User: The target is a putative quinol monooxygenase from Actinomycetes: MAMPITAMLMLYIRPECREAFIEAVGEVLLQAREEPGCLFLHAQEVVDEPGTFVLLERWRDLEEYRDVVLQQEYFKSYLELSESMYAKPRVVTVLNPVA
The starting binder is: SRERMRQILIQAAYNYLVLRAMLPPEGAAEQAKEQLKALGYSDEQAERIVEFIEDLIEELEEENEDYSSEELLEAVEENADEFLEQQ

Modelled complex:
């Protein structure tokens, strides 16, 4: 049975990495949105907090996300590149769709 | 009630699976515990719930090199009564 994911991620990026992160996240999202299991994927920056990003994501199936999407070279490359850019650990909030 | 507690454990397992997919390994356990504490569980209760889920994952991984989400949730459901009786 499919187990969808809906989540909000708060990402805290070091100030000197902000522009590099915007480029990296923009590139990975262009590719990730083409995955059959991606229902939506949006990245925003908090208006008064440069370097604080909010990602809203929904994937049709958790196992597909874990075992196919995360295993793509483009996604692995993004995760490796971006790992050094965080000022502090990201926070994941699991969501229930209500509308 | 026992059914409500089963549902809570199943939801916790689902949430933990999402966290494991979206965080570095050490971060998933920490955030799972914080989420349970935000729901009103003590530090000790949150630790035991996450440990219960992690033990089931470890058992499933010993049988296979990976596991399905359905297999974990079924294992939680099968072991929930015993876990709850020990709490």
């Amino acid at each position: 049975m499919a187990m969808p994911i809906t989540a909000m991620l708060m990402l805290y990026i070091r100030p000197e990495c902000r522009e590099a992160f915007i480029e990296a996240v923009g590139e990975v999202l262009l590719q990730a949105r083409e995955e059959p299991g991606c229902l939506f994927l949006h990245a925003q920056e908090v208006v008064d907090e440069p370097g604080t990003f909010v990602l809203l994501e929904r994937w049709r199936d958790l196992e597909e996300y874990r075992d196919v999407v995360l295993q793509q070279e483009y996604f692995k490359s993004y995760l490796e590149l971006s790992e050094s850019m965080y000022a502090k650990p990201r926070v994941v909030t699991v969501l229930n769709p209500v509308a | 009630s026992r059914e409500r507690m089963r549902q809570i454990l199943i939801q916790a397992a689902y949430n933990y699976l999402v966290l494991r997919a979206m965080l570095p390994p050490e971060g998933a356990a920490e955030q799972a515990k914080e989420q349970l504490k935000a729901l009103g569980y003590s530090d000790e209760q949150a630790e035991r719930i996450v440990e219960f889920i992690e033990d089931l994952i470890e058992e499933l991984e010993e049988e296979n090199e990976d596991y399905s989400s359905e297999e974990l949730l079924e294992a939680v459901e099968e072991n929930a009564d015993e876990f709850l009786e020990q709490q």
All structures and binding effects here are predicted from computer models, not measured.

The first variant swaps binder residues L19→V, A21→F, L23→I and L73→R. The originals touch the target's V92, Y65, R90/V92 and M3, respectively. Which way does binding move?

Expert: Sharply downward, the prediction says. No reliable bound structure emerges, so no single swap can be blamed. The starting binder remains the reference, the best design so far.

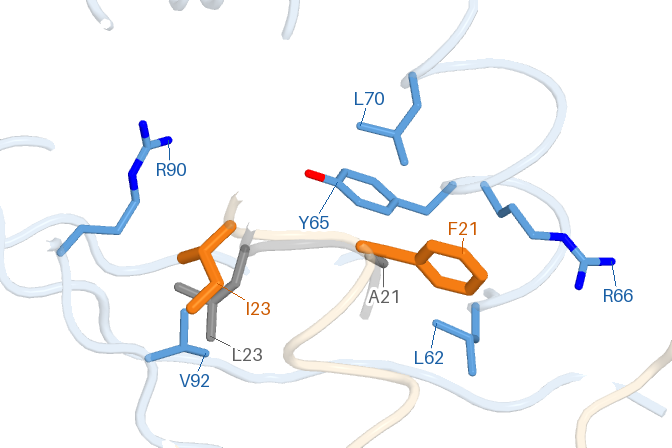
A21→F and L23→I near target Y65, R90 and V92, with old side chains gray, new ones orange and target residues blue. Dashes in these pictures mark polar contacts in a single prediction; only those that persist from model to model count as bonds in the text.

User: What's the outcome of L17→I, L19→V, Q31→L and L73→P? On the target, L17 grazes L62, L19 meets V92, Q31 hydrogen-bonds to the R90 and V92 backbone, and L73 meets M3.

Expert: A large predicted reduction. I17, V19 and L31 all find hydrophobic contacts, but leucine cannot make Q31's hydrogen bonds, and P73 leaves target M3. Binder M22 and S69 also lose backbone bonds. Those losses, plus a proline inside a helix, may outweigh the added packing.

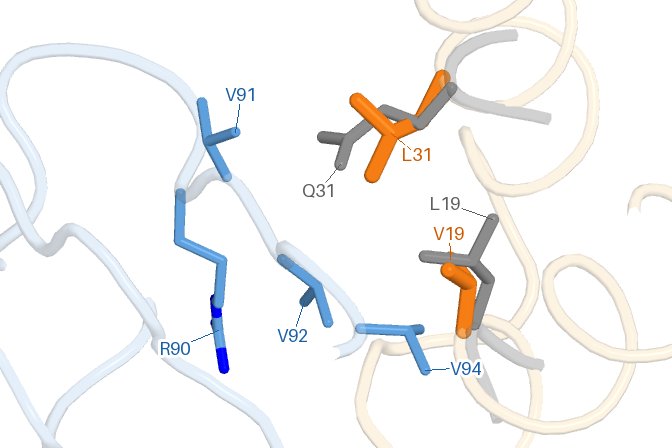
Q31→L and L19→V beside target R90, V91 and V92.

User: Do A21→F, M22→F, L23→D and S69→I damage the interface? A21 touches target Y65. M22 nestles among target I5, A7, L9, E57, Y65 and V92, L23 covers R90 and V92, and S69 meets M3 and E63.

Expert: Yes, predicted binding suffers badly. F21 shifts to target L62 and R66, F22 loses I5, A7 and E57, D23 hardly reaches anything, and I69 keeps contact without its backbone bond. Rigid rings may fit poorly where flexible methionine and small alanine sat.

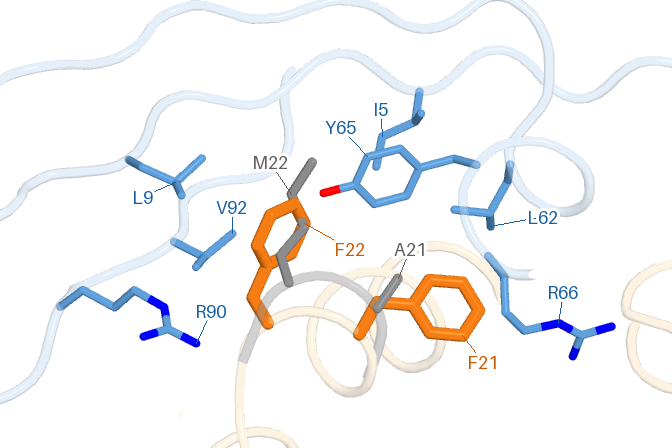
M22→F and A21→F among target L9, L62, Y65 and V92.

User: How do Y14→R, L23→E, P24→W and Q35→M affect recognition? Y14 touches target M3 and bonds to P4's backbone. L23 covers target R90 and V92, P24 skims R90, and Q35 bonds to V92's backbone.

Expert: Modelled recognition suffers greatly. W24 reaches target L79 and R90, and M35 finds V94, but both backbone bonds disappear and E23 largely withdraws. As with aspartate, an acid at 23 seems a poor substitute for leucine, despite the arginine nearby.

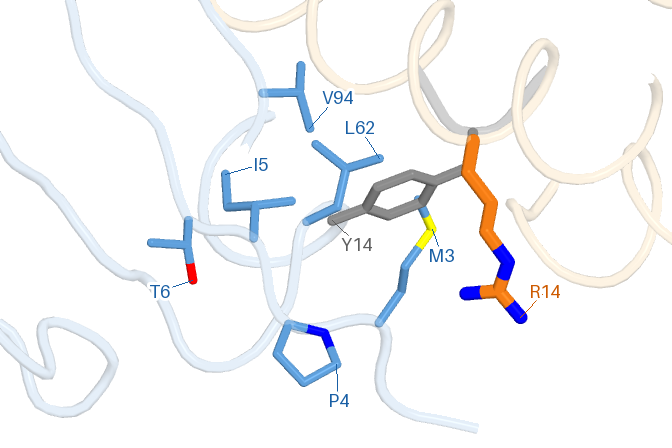
Y14→R beside target M3, P4 and I5.

User: Can I order N15→Y, L17→Y, S68→E and S69→T without losing binding? N15, L17 and S68 only brush target V94, L62 and E63, respectively, while S69 holds M3 and E63.

Expert: No, expect a steep drop. Y15 settles against target V94, Y17 bonds to E63 and R66, and T69 adds a bond to E63. However, E68 puts negative charge beside that glutamate, and binder Y14 and M22 lose backbone bonds. Repulsion and a shifted fit could cancel the gains.

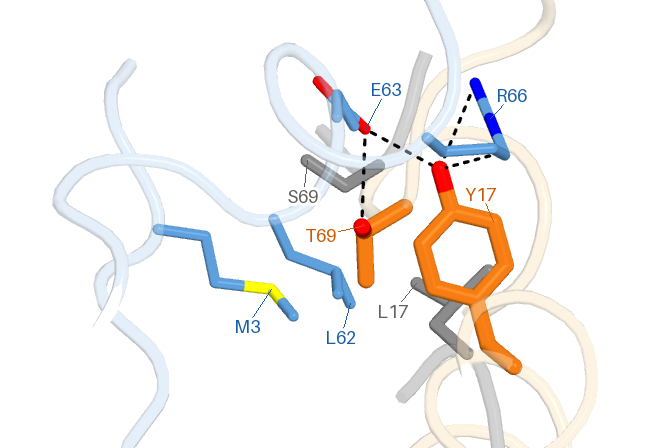
L17→Y and S69→T near target M3, L62, E63 and R66.

User: True or false: L19→E, A21→R, S68→D and E70→H strengthen binding. On the target, L19 touches V92, A21 touches Y65, S68 grazes E63, and E70 contacts and bonds to M1.

Expert: False; predicted binding is far weaker, and the model cannot place the binder with confidence. Putting charges at the hydrophobic contacts made by 19 and 21 is one plausible cause.

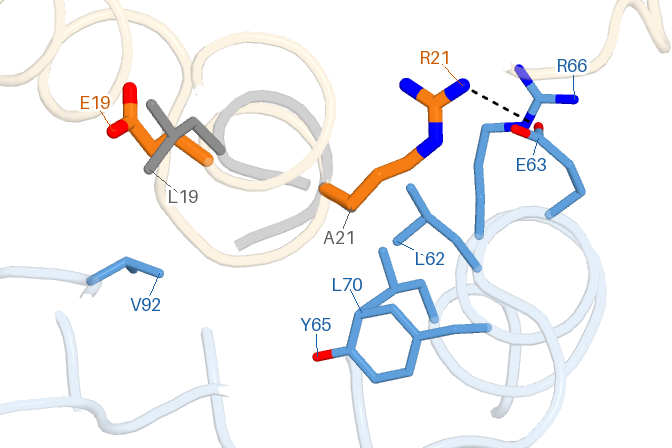
A21→R and L19→E near target Y65, R66 and V92.

User: Which direction does binding take with N15→L, L17→M, A21→M and L23→E? The first two positions skim target V94 and L62, A21 meets Y65, and L23 covers R90 and V92.

Expert: Far downward in the model, with no dependable complex to inspect. An acid again replaces L23, which is suggestive, though the other swaps could be responsible.

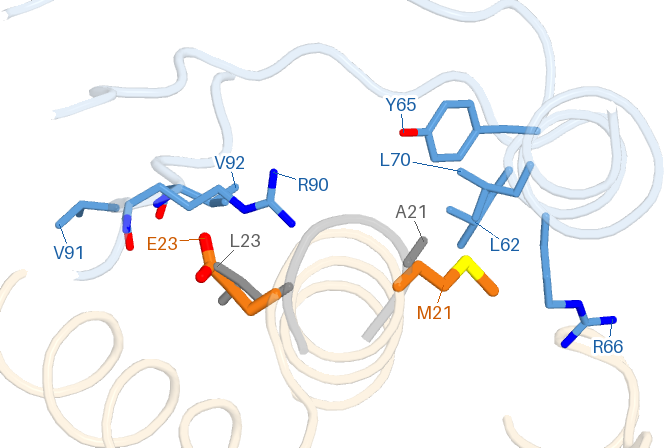
L23→E and A21→M near target Y65, R90 and V92.

User: What comes of Y14→V, L17→Y, L19→M and E70→R? Their present target partners are M3 and P4 for Y14, L62 faintly for L17, V92 for L19, and M1 for E70.

Expert: A clear predicted reduction. Y17 lies against target L62 and E63, but V14, M19 and R70 keep only faint contact, and binder M22 and Q35 lose backbone bonds. Valine may be too short to reach from position 14.

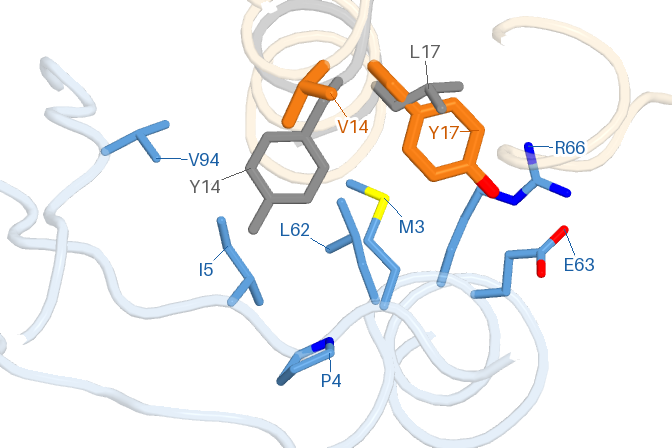
L17→Y and Y14→V near target M3, L62 and E63.

User: Would Y14→F, L17→K, A21→I and D66→H harm the interface? Y14 holds target M3 and P4, L17 grazes L62, and A21 touches Y65. Binder D66 sits near the like-charged target D67.

Expert: No, binding likely benefits, and this variant becomes the reference. F14 contacts target M3, I5 and L62. K17 lies on L62 and forms a salt bridge with target E63, although R66 is close. I21 spans target L62, Y65 and R66, while H66 hydrogen-bonds to target R66 and D67. Fuller packing and better matched charges probably outweigh the contacts lost by binder E70 and L73, but no swap can be credited individually.

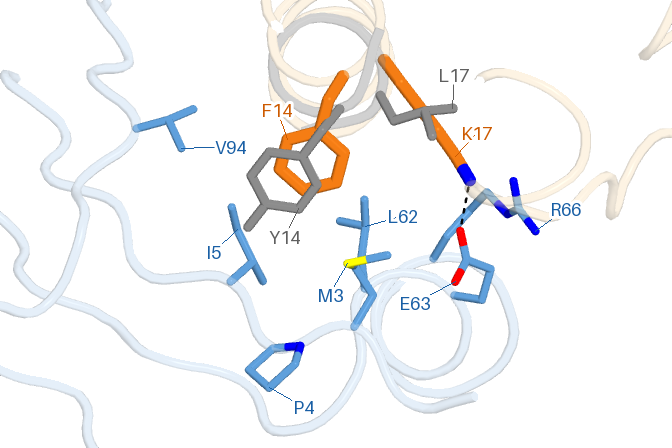
Y14→F and L17→K near target M3, I5, L62 and E63.

User: How does recognition respond to I21→A, E65→P, H66→D and S69→A? I21 spans target L62, Y65 and R66. Binder E65 skims target R66, H66 bonds to R66 and D67, and S69 touches M3 and bonds to E63.

Expert: It suffers heavily in the prediction. A21 makes only glancing contact, P65 has no steady partner, D66 faces the target's aspartate again, and A69 loses the E63 bonds. Undoing the swaps at 21 and 66 may matter, though the others confound that reading.

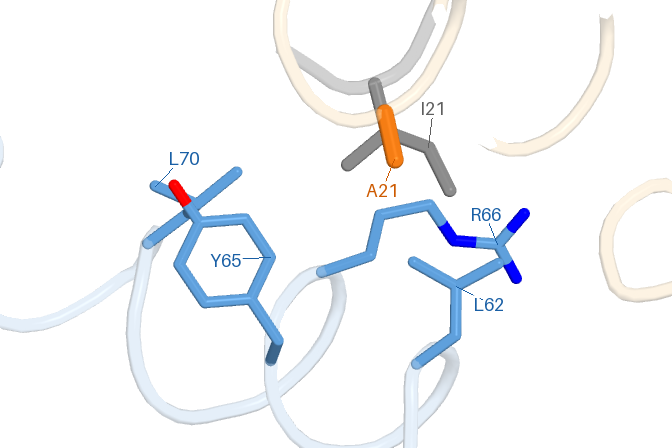
I21→A beside target L62, Y65, R66 and L70.

User: Is G27→Q safe to order? G27, in the binder's second helix, has no consistent target contact.

Expert: Yes, binding should improve, and this becomes the new reference. Q27 rests against target P89. The gain belongs to this swap alone, probably through that added contact and perhaps because glutamine suits a helix better than glycine does.

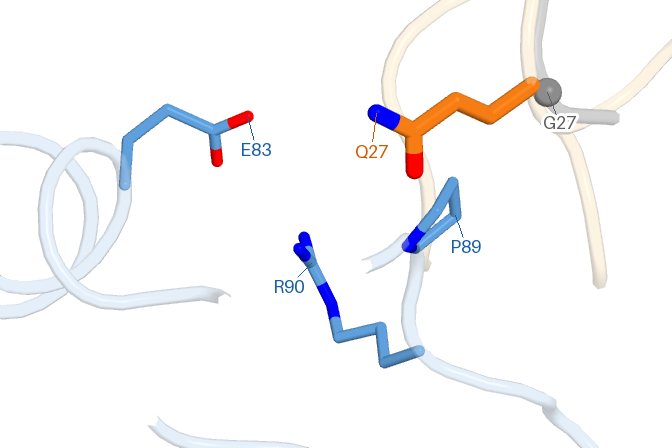
G27→Q near target E83, P89 and R90.

User: True or false: E70→S strengthens binding. Binder E70 now only brushes target M1.

Expert: False; predicted binding is essentially unchanged, so the reference keeps E70. Serine has no steady partner, suggesting that the faint contact contributes little.

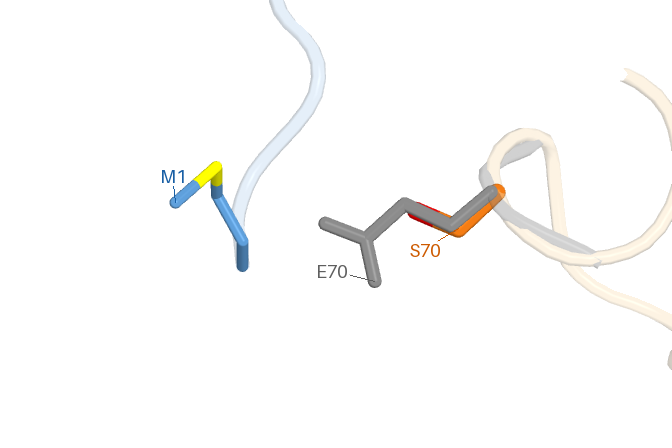
E70→S near target M1.

User: Which way do L23→Q, Q27→L, Q31→M and Q35→Y push binding? L23 covers target R90 and V92, Q27 touches P89, Q31 bonds to the R90 and V92 backbone, and Q35 grazes V92.

Expert: Strongly downward, by prediction. L27 keeps target P89, M31 only skims V91, and Y35 finds no stable contact. Q23 takes over the backbone bonds Q31 made, so those bonds alone seem insufficient. The arrangement of leucine at 23 and glutamine at 31 may be what counts.

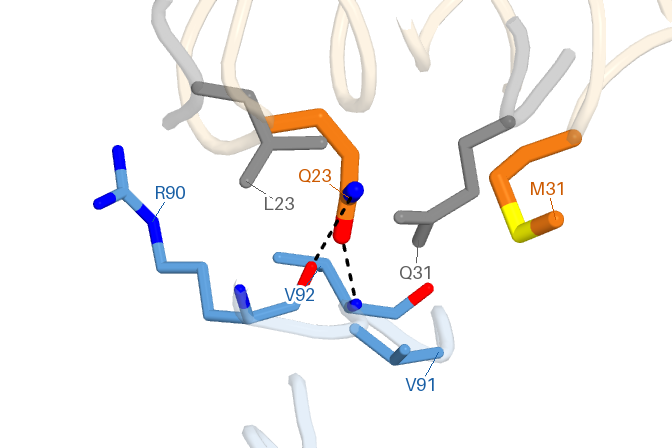
L23→Q and Q31→M beside target R90, V91 and V92.

User: What's the outcome of E77→D? E77, in the binder's fourth helix, makes no lasting target contact.

Expert: No meaningful shift is predicted, and the reference stands. D77 keeps the charge and also stays clear of the target, which likely explains it.

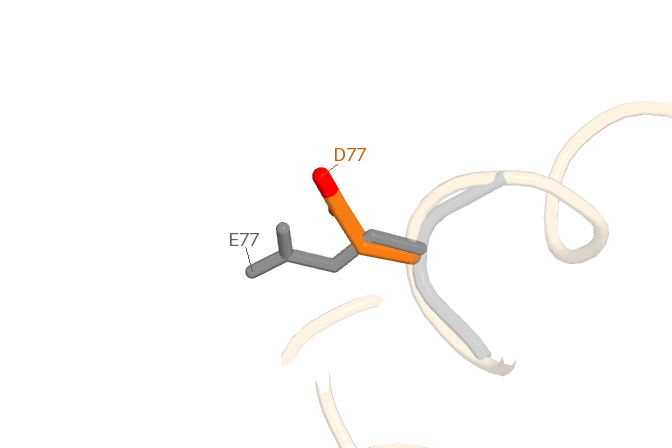
E77→D, with no target residue close enough to draw.

User: Do K17→V, L19→R, I21→V and S69→E hurt the interface? On the target, K17 engages L62 and E63, L19 touches V92, I21 spans L62, Y65 and R66, and S69 holds M3 and E63.

Expert: Yes, binding likely suffers. V21 retains isoleucine's partners, and R19 adds a bond to target V92's backbone. But V17 gives up the salt bridge, E69 loses its bonds to target E63, and binder H66 trades R66 and D67 for E63. Disrupting this polar network is a plausible cause.

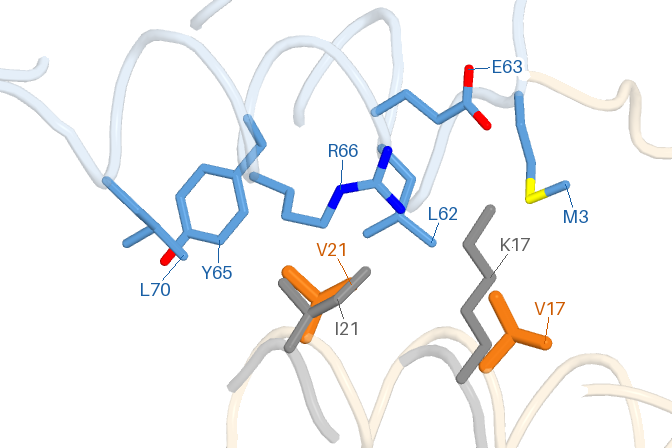
I21→V and K17→V near target L62, E63, Y65 and R66.

User: What happens to recognition with I21→F, M22→S, S68→N and E70→L? I21 spans target L62, Y65 and R66. M22 contacts target A7, Y65 and V92 and bonds to R90 through the backbone. S68 and E70 brush target E63 and M1.

Expert: Predicted recognition falls steeply, with no trustworthy binding mode. Serine would probably leave methionine's hydrophobic space empty, while phenylalanine may crowd position 21.

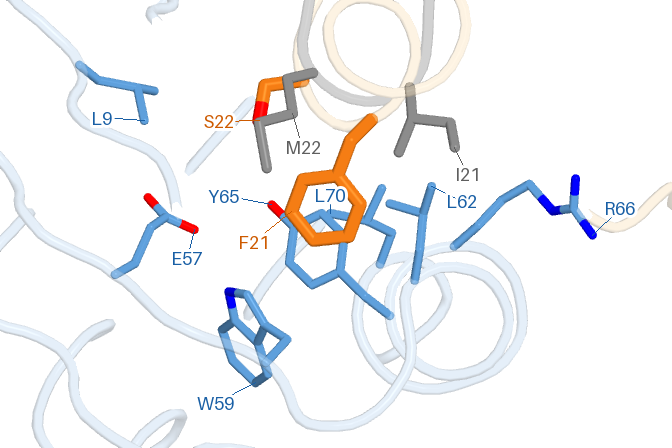
M22→S and I21→F laid onto the reference's pose, near target L9, L62 and Y65.

User: Could I order F14→W, M22→D, L23→E and S68→Y without worry? F14 touches target M3, I5 and L62. M22 and L23 cover the area around target R90 and V92, and S68 skims E63.

Expert: No, expect a large loss. The model settles on no convincing complex. Adjacent acids at 22 and 23 would be costly to bury against a largely hydrophobic surface, though neither is tested alone.

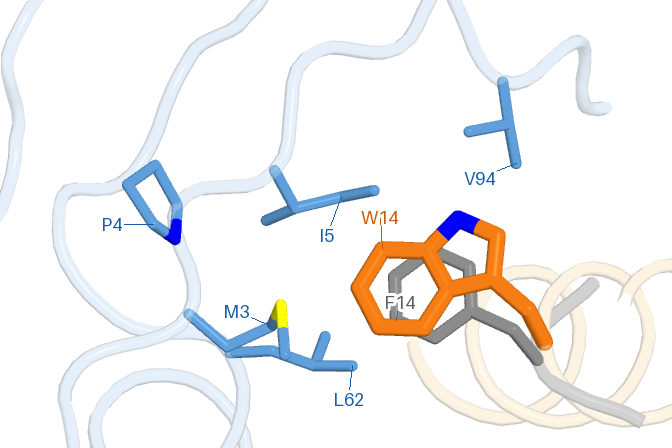
F14→W laid onto the reference's pose, near target M3, I5 and L62.

User: True or false: F14→L strengthens binding. F14 lies against target M3, I5 and L62.

Expert: False; modelled binding is about the same, and the reference keeps F14. Leucine touches only target M3, and binder S69 loses its M3 contact. The contacts don't explain why this costs so little, but a ring appears unnecessary here.

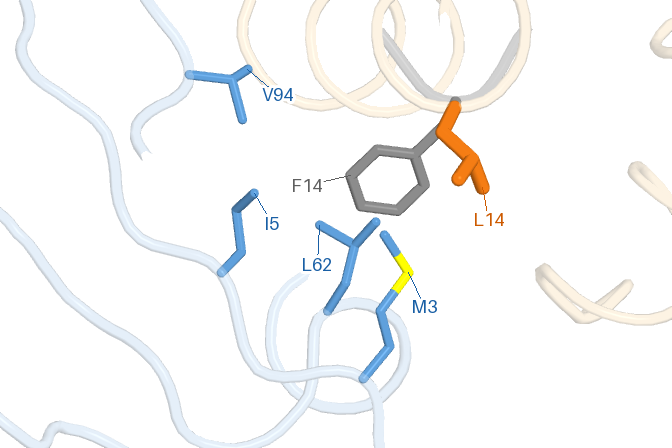
F14→L near target M3, I5 and L62.

User: In which direction does I21→W move binding? I21 sits against target L62, Y65 and R66.

Expert: Sharply downward in the prediction. Tryptophan trades target Y65 for E63, binder F14 and K17 lose target L62, and H66 loses its backbone bond to target R66. The bulky ring probably pushes its neighbours out of place, consistent with the poor showing of every variant carrying F21.

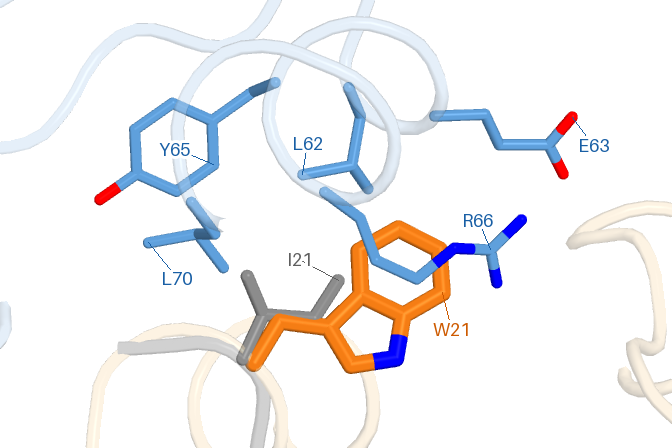
I21→W among target L62, E63, Y65 and R66.

User: Which design comes out best, and what does this target want?

Expert: The best carries Y14→F, L17→K, A21→I, G27→Q and D66→H. It is predicted to bind far better than the start, through a confidently modelled interface.
Its sequence is: SRERMRQILIQAAFNYKVLRIMLPPEQAAEQAKEQLKALGYSDEQAERIVEFIEDLIEELEEENEHYSSEELLEAVEENADEFLEQQ

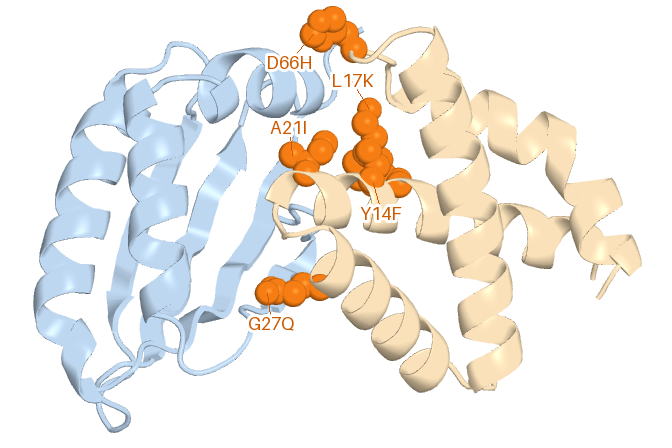
The whole final complex, with the target pale blue, the binder pale orange and side chains that differ from the start as orange spheres.

The predictions favor a hydrophobic face along the binder's first helix and the following loop. That means phenylalanine or leucine at 14 against target M3, with V18, L19, M22 and L23 covering the target strands around A7, V92 and V94. Position 21 suits a medium, branched side chain such as isoleucine against target L62, Y65 and R66.

Around that face, they favor polar partners: K17 and S69 for target E63, H66 for target R66 and D67, and Q31 for the target backbone at R90 and V92. Q27 adds contact with target P89, while binder positions 70 and 77 tolerate the swaps tried.

They disfavor large rings at 21, small or charged replacements at 22, acids at 23, and negative charge beside target E63 or D67. The effects of Q27 and W21 are seen in isolation, whereas most other preferences are inferred from combined swaps.